A minibinder for a GntR-family regulator, swap by swap

We begin with a helical minibinder of 90 residues, resting against a mostly helical patch of its target, a GntR-family transcriptional regulator from Sphingobacteriaceae. Every structure and binding effect we discuss is computed, and none is measured in a laboratory.

Here is the starting design: SREERLLRVIFAVYMNMSDREANEFIDFLFEKFPEELRGYDRQYVAFSRILARIAERRGAEAAVEAFEEFLRRRGLERYLRELRRRLREV

And here is the target, which may be one domain of the full protein: MEFRDNKAIYLQIAEYVCEHILLEKWQADQKIPSVREMAVTLEVNPNTVMRTYELLQNKNIINNKRGIGFFVAEEAVANVKSYRKAQFMEDELPIVFRNIYLLNIDFEELQTRYNTFVKENF

The binder's first two helices gather around target R51. The backbones of binder Y14, M15, M17 and S18 hydrogen-bond to this arginine, A22 lies against it, and D19 forms a salt bridge with it. Nearby, binder N23 hydrogen-bonds to target T48. Further along, a binder loop carrying Q43, Y44 and A46 crosses the target's surface and leads into the third helix, where F47 and S48 hydrogen-bond to target E54. Binder F11 leans on that same glutamate.

Each step makes one or more swaps in the binder, starting from the best design so far, which we call the template.

The first step is Y44A+E89G, and it is predicted to improve binding. The loop tyrosine lies against target V35, R36 and P46 and hydrogen-bonds to R36, whereas alanine only brushes the surface. Meanwhile, binder D41 gains a salt bridge to target R36, which may make up for the missing ring. Position 89, in the fifth helix, has no lasting contact with the target, but we cannot separate the two swaps. Both enter the template.

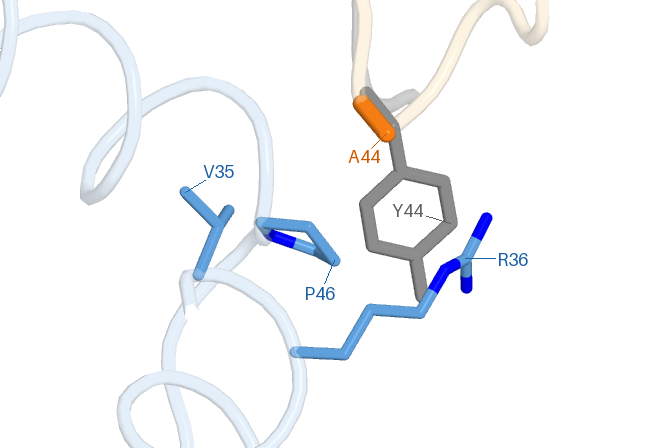
Y44A beside target V35, R36 and P46, with the old side chain in gray, the new one in orange and target residues in blue. Dashes in these pictures mark polar contacts in a single prediction; only those that persist from model to model count as bonds in the text.

Next comes N16D+D19P+A44L+A46Y. Predicted binding is much weaker, and the variant has no reliable placement on the target, so we can reason only from the old contacts. Besides its salt bridge, binder D19 hydrogen-bonds to the backbone of target I9 and Y10. A proline side chain can do neither job, which makes it a plausible culprit, though the other swaps may contribute. We keep the template.

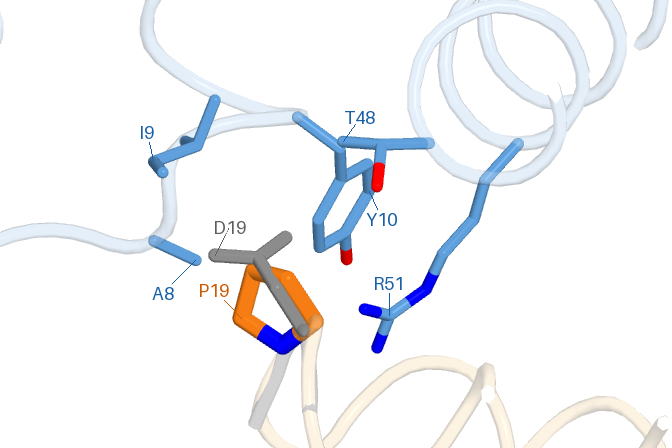
D19P, with the variant laid onto the template's pose, near target A8, I9, Y10, T48 and R51.

With N16G+R42Y+F47R+S48D, predicted affinity decreases sharply. Again no dependable pose emerges. In the template, the start of the third helix holds target E54 through backbone groups and the hydroxyl of binder S48. An aspartate there would put one negative charge beside another, although this step does not isolate that effect.

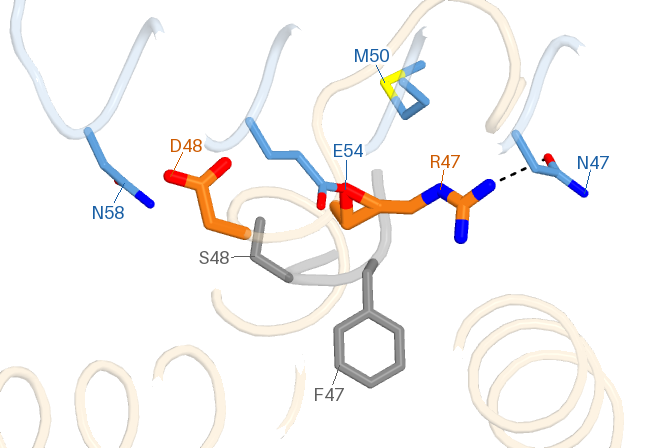
F47R and S48D with target N47, M50, E54 and N58.

Step four, Y14F+F47W, is predicted to bind far worse. Both swaps keep an aromatic ring, yet the binder's position becomes uncertain. The template's hydrogen bonds from these positions, to target R51 and E54 respectively, come from the backbone and could in principle survive. The old contacts therefore offer no clear explanation.

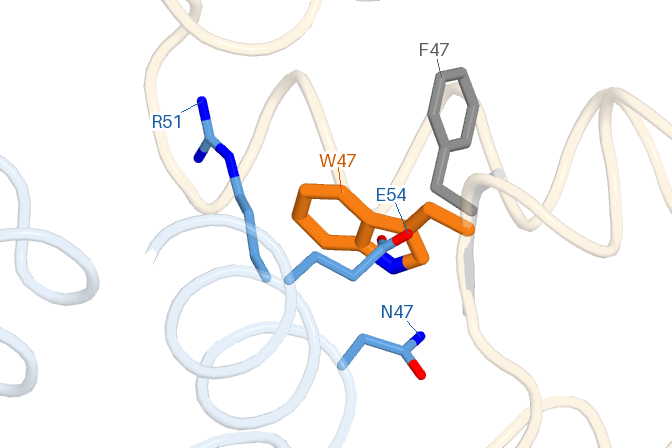
F47W, overlaid on the template's pose, with target N47, R51 and E54.

Now take M15E+A46I, which is predicted to destabilize the complex severely. Binder M15, in the first helix, nestles against target Y10, R51 and L55, a largely nonpolar berth for a flexible, greasy side chain. Glutamate would probably pay dearly to shed its water there, even with an arginine close by. Isoleucine also adds bulk where binder A46 meets target M50 and E54. Without a trustworthy pose, we cannot divide the blame.

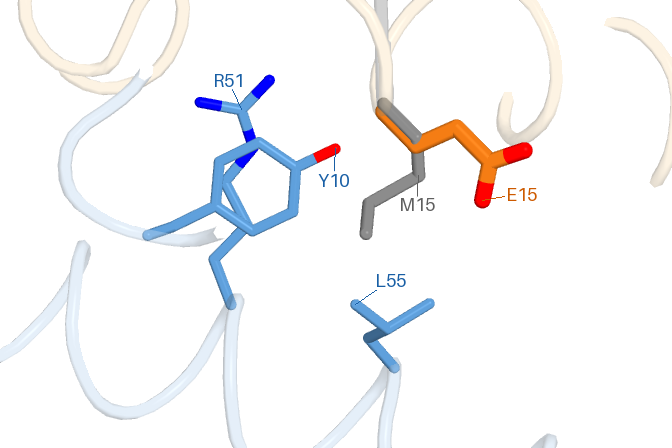
M15E, placed on the template's pose, among target Y10, R51 and L55.

Step six is the single swap F47M, and predicted affinity increases. At the start of the third helix, both residues make the same backbone hydrogen bond to target E54, so that contact does not explain the gain. Perhaps flexible methionine lets the helix and the preceding loop settle more comfortably. M47 joins A44 and G89 in the template.

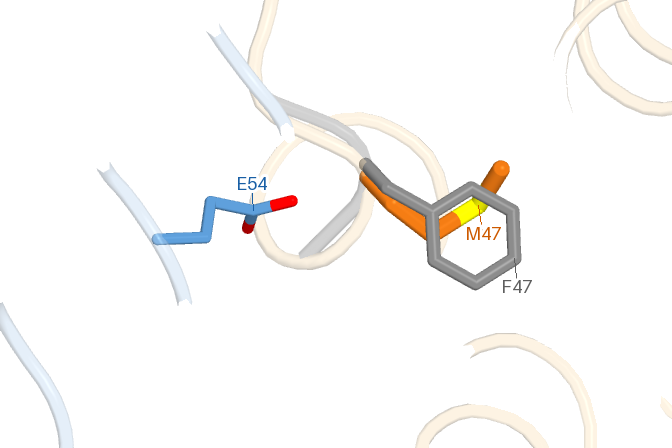
F47M next to target E54.

From there, M17L+N23D is predicted to impair binding greatly. Leucine at loop position 17 keeps the backbone hydrogen bond to target R51. In the second helix, residue 23 switches its hydrogen bond from target T48 to N45, and binder Q43 no longer rests on target P46. Asparagine can both donate and accept hydrogen bonds, while aspartate only accepts, which may account for the change of partner. The leucine could still carry a cost of its own.

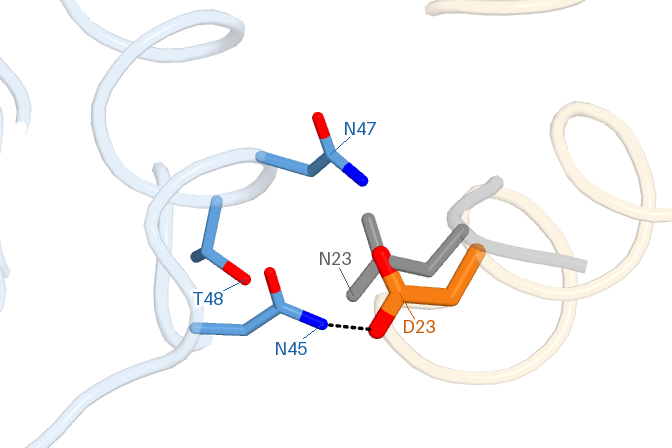
N23D with target N45, N47 and T48.

The combination N23D+Q43T+V45L+A62E makes predicted binding far weaker. This time binder D23 merely grazes the target. Threonine at 43 keeps a hydrogen bond to target R36 but gives up glutamine's contact with P46 and its backbone bond to N47. Binder R42 loses its backbone bond to N47 as well. Position 45 stays marginal and 62 stays off the interface, so the likely trouble is a looser grip on the target from P46 to T48.

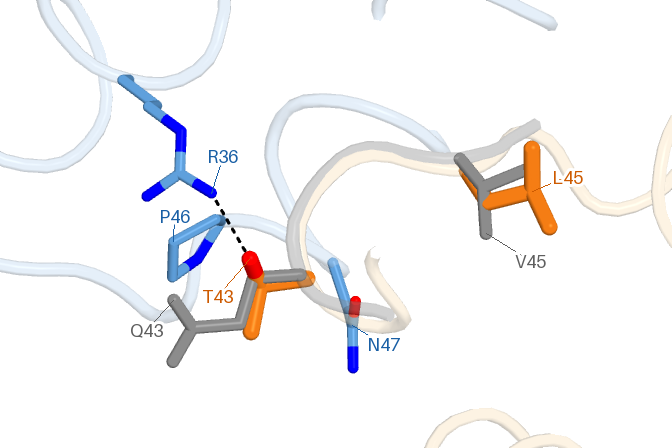
Q43T and V45L near target R36, P46 and N47.

In step nine we have V9A+D27A+A46P+M47L, and predicted affinity decreases steeply. The contacts say little about why. Binder P46 touches target M50 as well as E54, L47 keeps the backbone bond to E54, and the visible loss is binder I26 leaving target N47. Positions 9 and 27 have no steady hold on the target, so any harm from trimming them would presumably act through the binder's own fold.

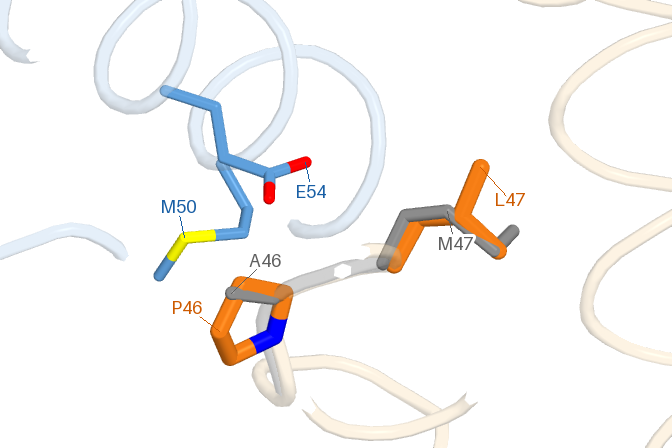
A46P and M47L beside target M50 and E54.

N23E, on its own, is predicted to bind worse. Glutamate keeps a hydrogen bond to target T48 and adds one to N45, which it also lies against, but binder Q43 loses its contact with target P46. Extra bonds at one position need not help the whole interface. The longer, charged side chain may fit this neutral polar patch less well than asparagine does.

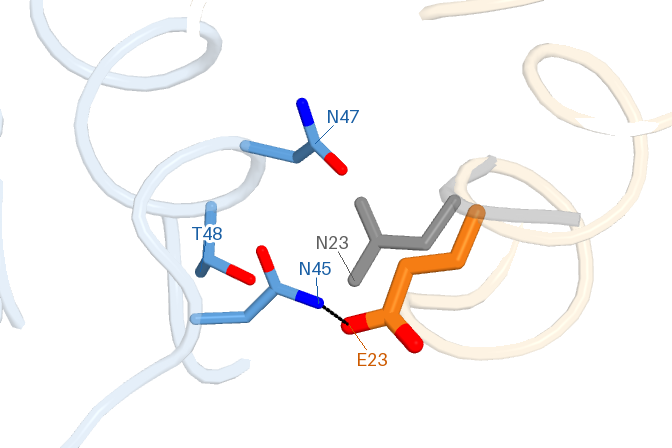
N23E with target N45, N47 and T48.

Another single swap, D19I, is predicted to impair binding drastically, and it leaves no convincing pose. Isoleucine could in principle still lie against target A8 and I9, but it cannot accept hydrogen bonds from the backbone of I9 and Y10 or pair with R51. Because nothing else changes, this is good evidence that the aspartate helps anchor the modelled complex.

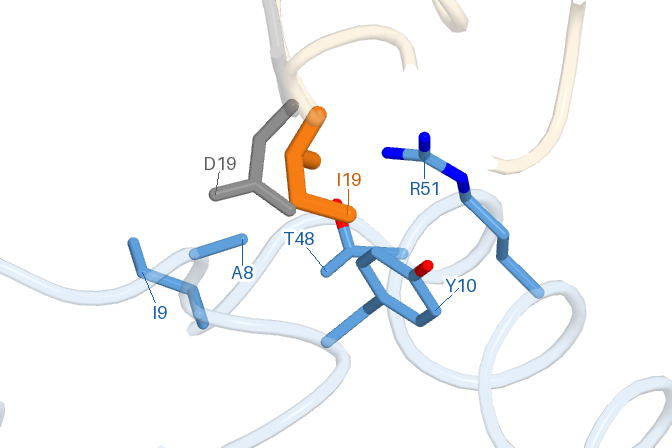
D19I, superimposed on the template's pose, with target A8, I9, Y10, T48 and R51.

What about Y14F alone? Predicted binding is much weaker. Phenylalanine still rests on target R51 and keeps the backbone hydrogen bond to it, so the contacts leave the loss unexplained. The missing hydroxyl may matter for the binder's own structure. It also suggests that we should not pin step four on the tryptophan alone.

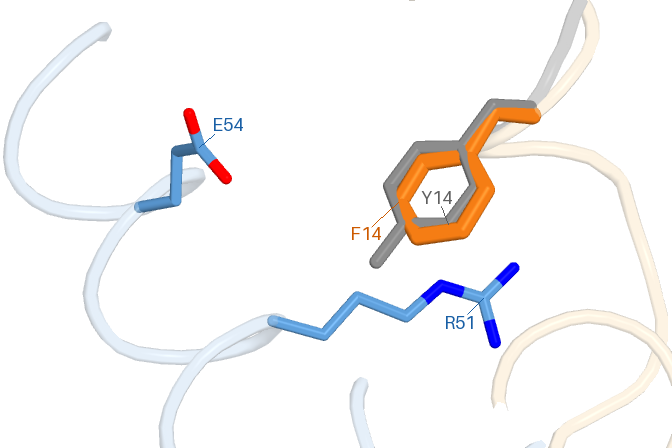
Y14F beside target R51 and E54.

Step thirteen, R8A+N23D+Q43Y+A46G, is predicted to destabilize the complex. Binder D23 again trades target T48 for N45. Tyrosine at 43 lies against target P46 and N47, but without glutamine's hydrogen bonds to R36 and N47. Glycine at 46 removes the methyl group that met target E54 and probably loosens the loop. Position 8 has no steady contact either way, and any of these changes could contribute.

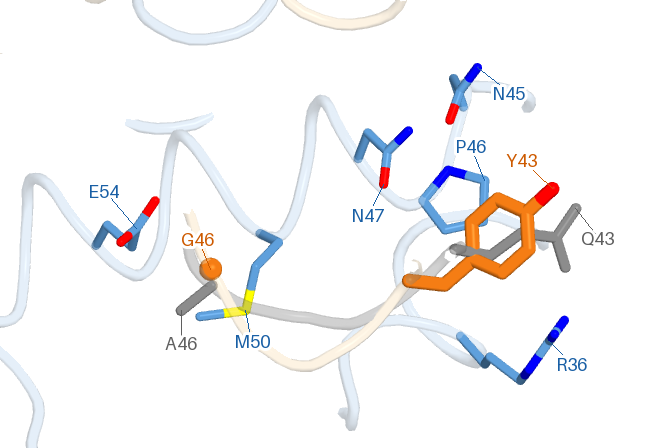
Q43Y and A46G with target R36, N45, P46, N47, M50 and E54.

With I26K, predicted affinity decreases. This second-helix position stays against target N47, and lysine even adds a hydrogen bond to it. However, the backbone of binder R42 loses its own bond to that asparagine. A bond from a long, mobile side chain may be a poor exchange for one that holds the loop in place.

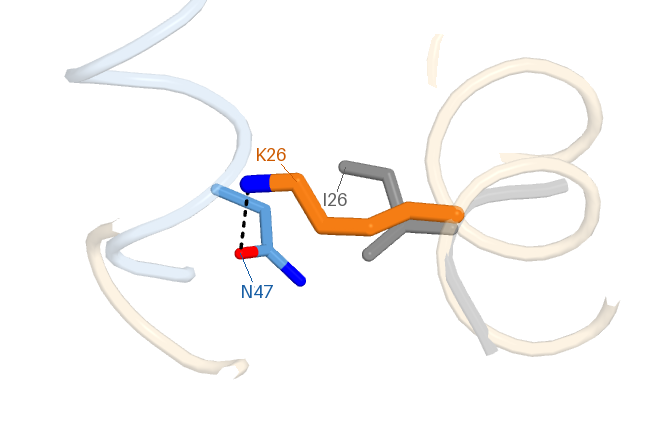
I26K next to target N47.

The set D19E+A22S+N23I+A44Q is predicted to bind worse. Glutamate at 19 keeps the charge and touches target I9 and T48, yet it loses both the salt bridge to R51 and the bonds to the target backbone. That suggests the site needs aspartate's length as well as its charge. Binder S22 gains a hydrogen bond to target R51, I23 gives up the bond to T48 and leans on N45, and Q44 only skims the surface. Our template is still the one from step six.

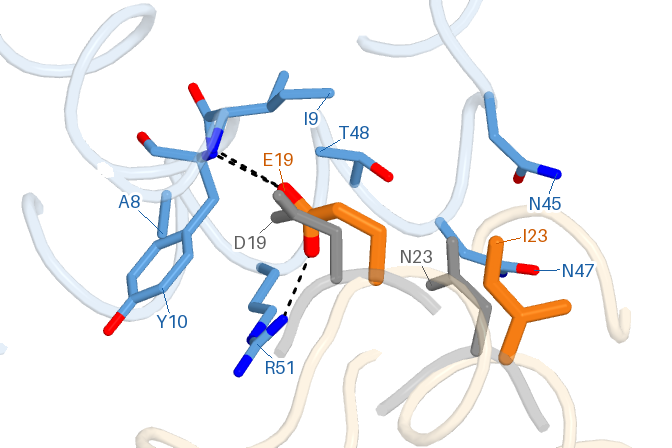
D19E and N23I with target A8, I9, Y10, N45, N47, T48 and R51.

Now consider Y40F+A44Y+A46P+F67L, which is predicted to stabilize the complex. Tyrosine returns to position 44 and covers target V35, R36 and P46, while the salt bridge from binder D41 to R36 disappears. Proline at 46 reaches target M50 as well as E54 and may stiffen the loop. Positions 40 and 67 make no lasting target contact. Notice that removing Y44 was also part of a gain, and that A46P was part of a large loss, so no single swap earns the credit. All four go into the template.

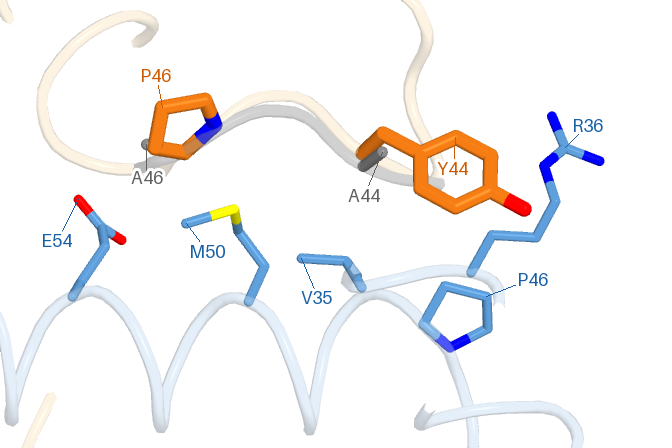
A44Y and A46P with target V35, R36, P46, M50 and E54.

On that template, N23S+R42N is predicted to impair binding. The shorter serine hydrogen-bonds to target N47 instead of T48. Binder positions 42 and 43 each lose a backbone bond to N47, and binder S18 loses its bond to target R51. The disturbance seems to spread beyond the swapped residues, and we keep neither swap.

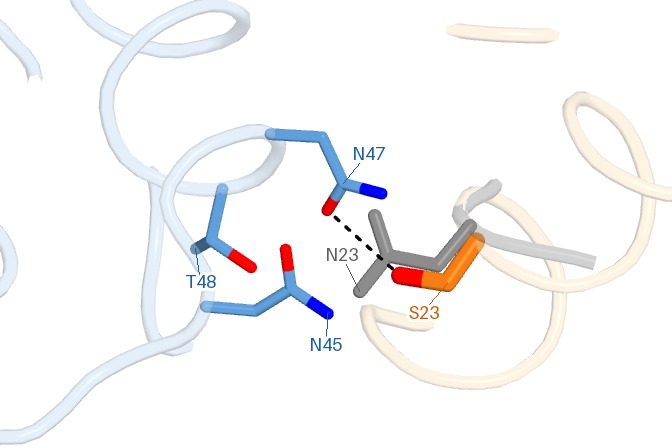
N23S with target N45, N47 and T48.

The best design overall is therefore the one from step sixteen. It differs from the start by Y40F+A46P+F47M+F67L+E89G and is predicted to bind far better, with a confidently modelled interface.

Its sequence is: SREERLLRVIFAVYMNMSDREANEFIDFLFEKFPEELRGFDRQYVPMSRILARIAERRGAEAAVEALEEFLRRRGLERYLRELRRRLRGV

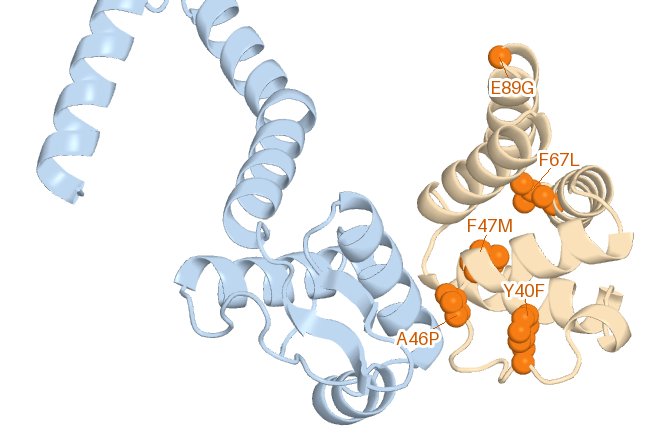
The whole final complex, with the target in pale blue, the binder in pale orange and side chains that differ from the start as orange spheres.

So what does this target want from a binder? The predictions favor a cradle of backbone hydrogen bonds around target R51, completed by a short acidic side chain, binder D19, that also holds the backbone of target I9 and Y10. They favor tyrosine with its hydroxyl at binder position 14, nonpolar methionine at 15, neutral asparagine at 23 facing target T48, and isoleucine over lysine at 26.

Across the rest of the site, they favor a binder loop whose backbone at 42 and 43 holds target N47. Alanine or tyrosine can serve at 44, and alanine or proline at 46, depending on the accompanying swaps. Target E54 is met by the ring of binder F11, the hydroxyl of S48 and the backbone at 47 and 48, with methionine preferred to phenylalanine at 47. The predictions argue against replacing binder D19, removing the hydroxyl of Y14 or putting an acid at 23, and, less directly, against acids at 15 and 48. They also counsel against gaining a side-chain hydrogen bond at the expense of the loop's hold on the target.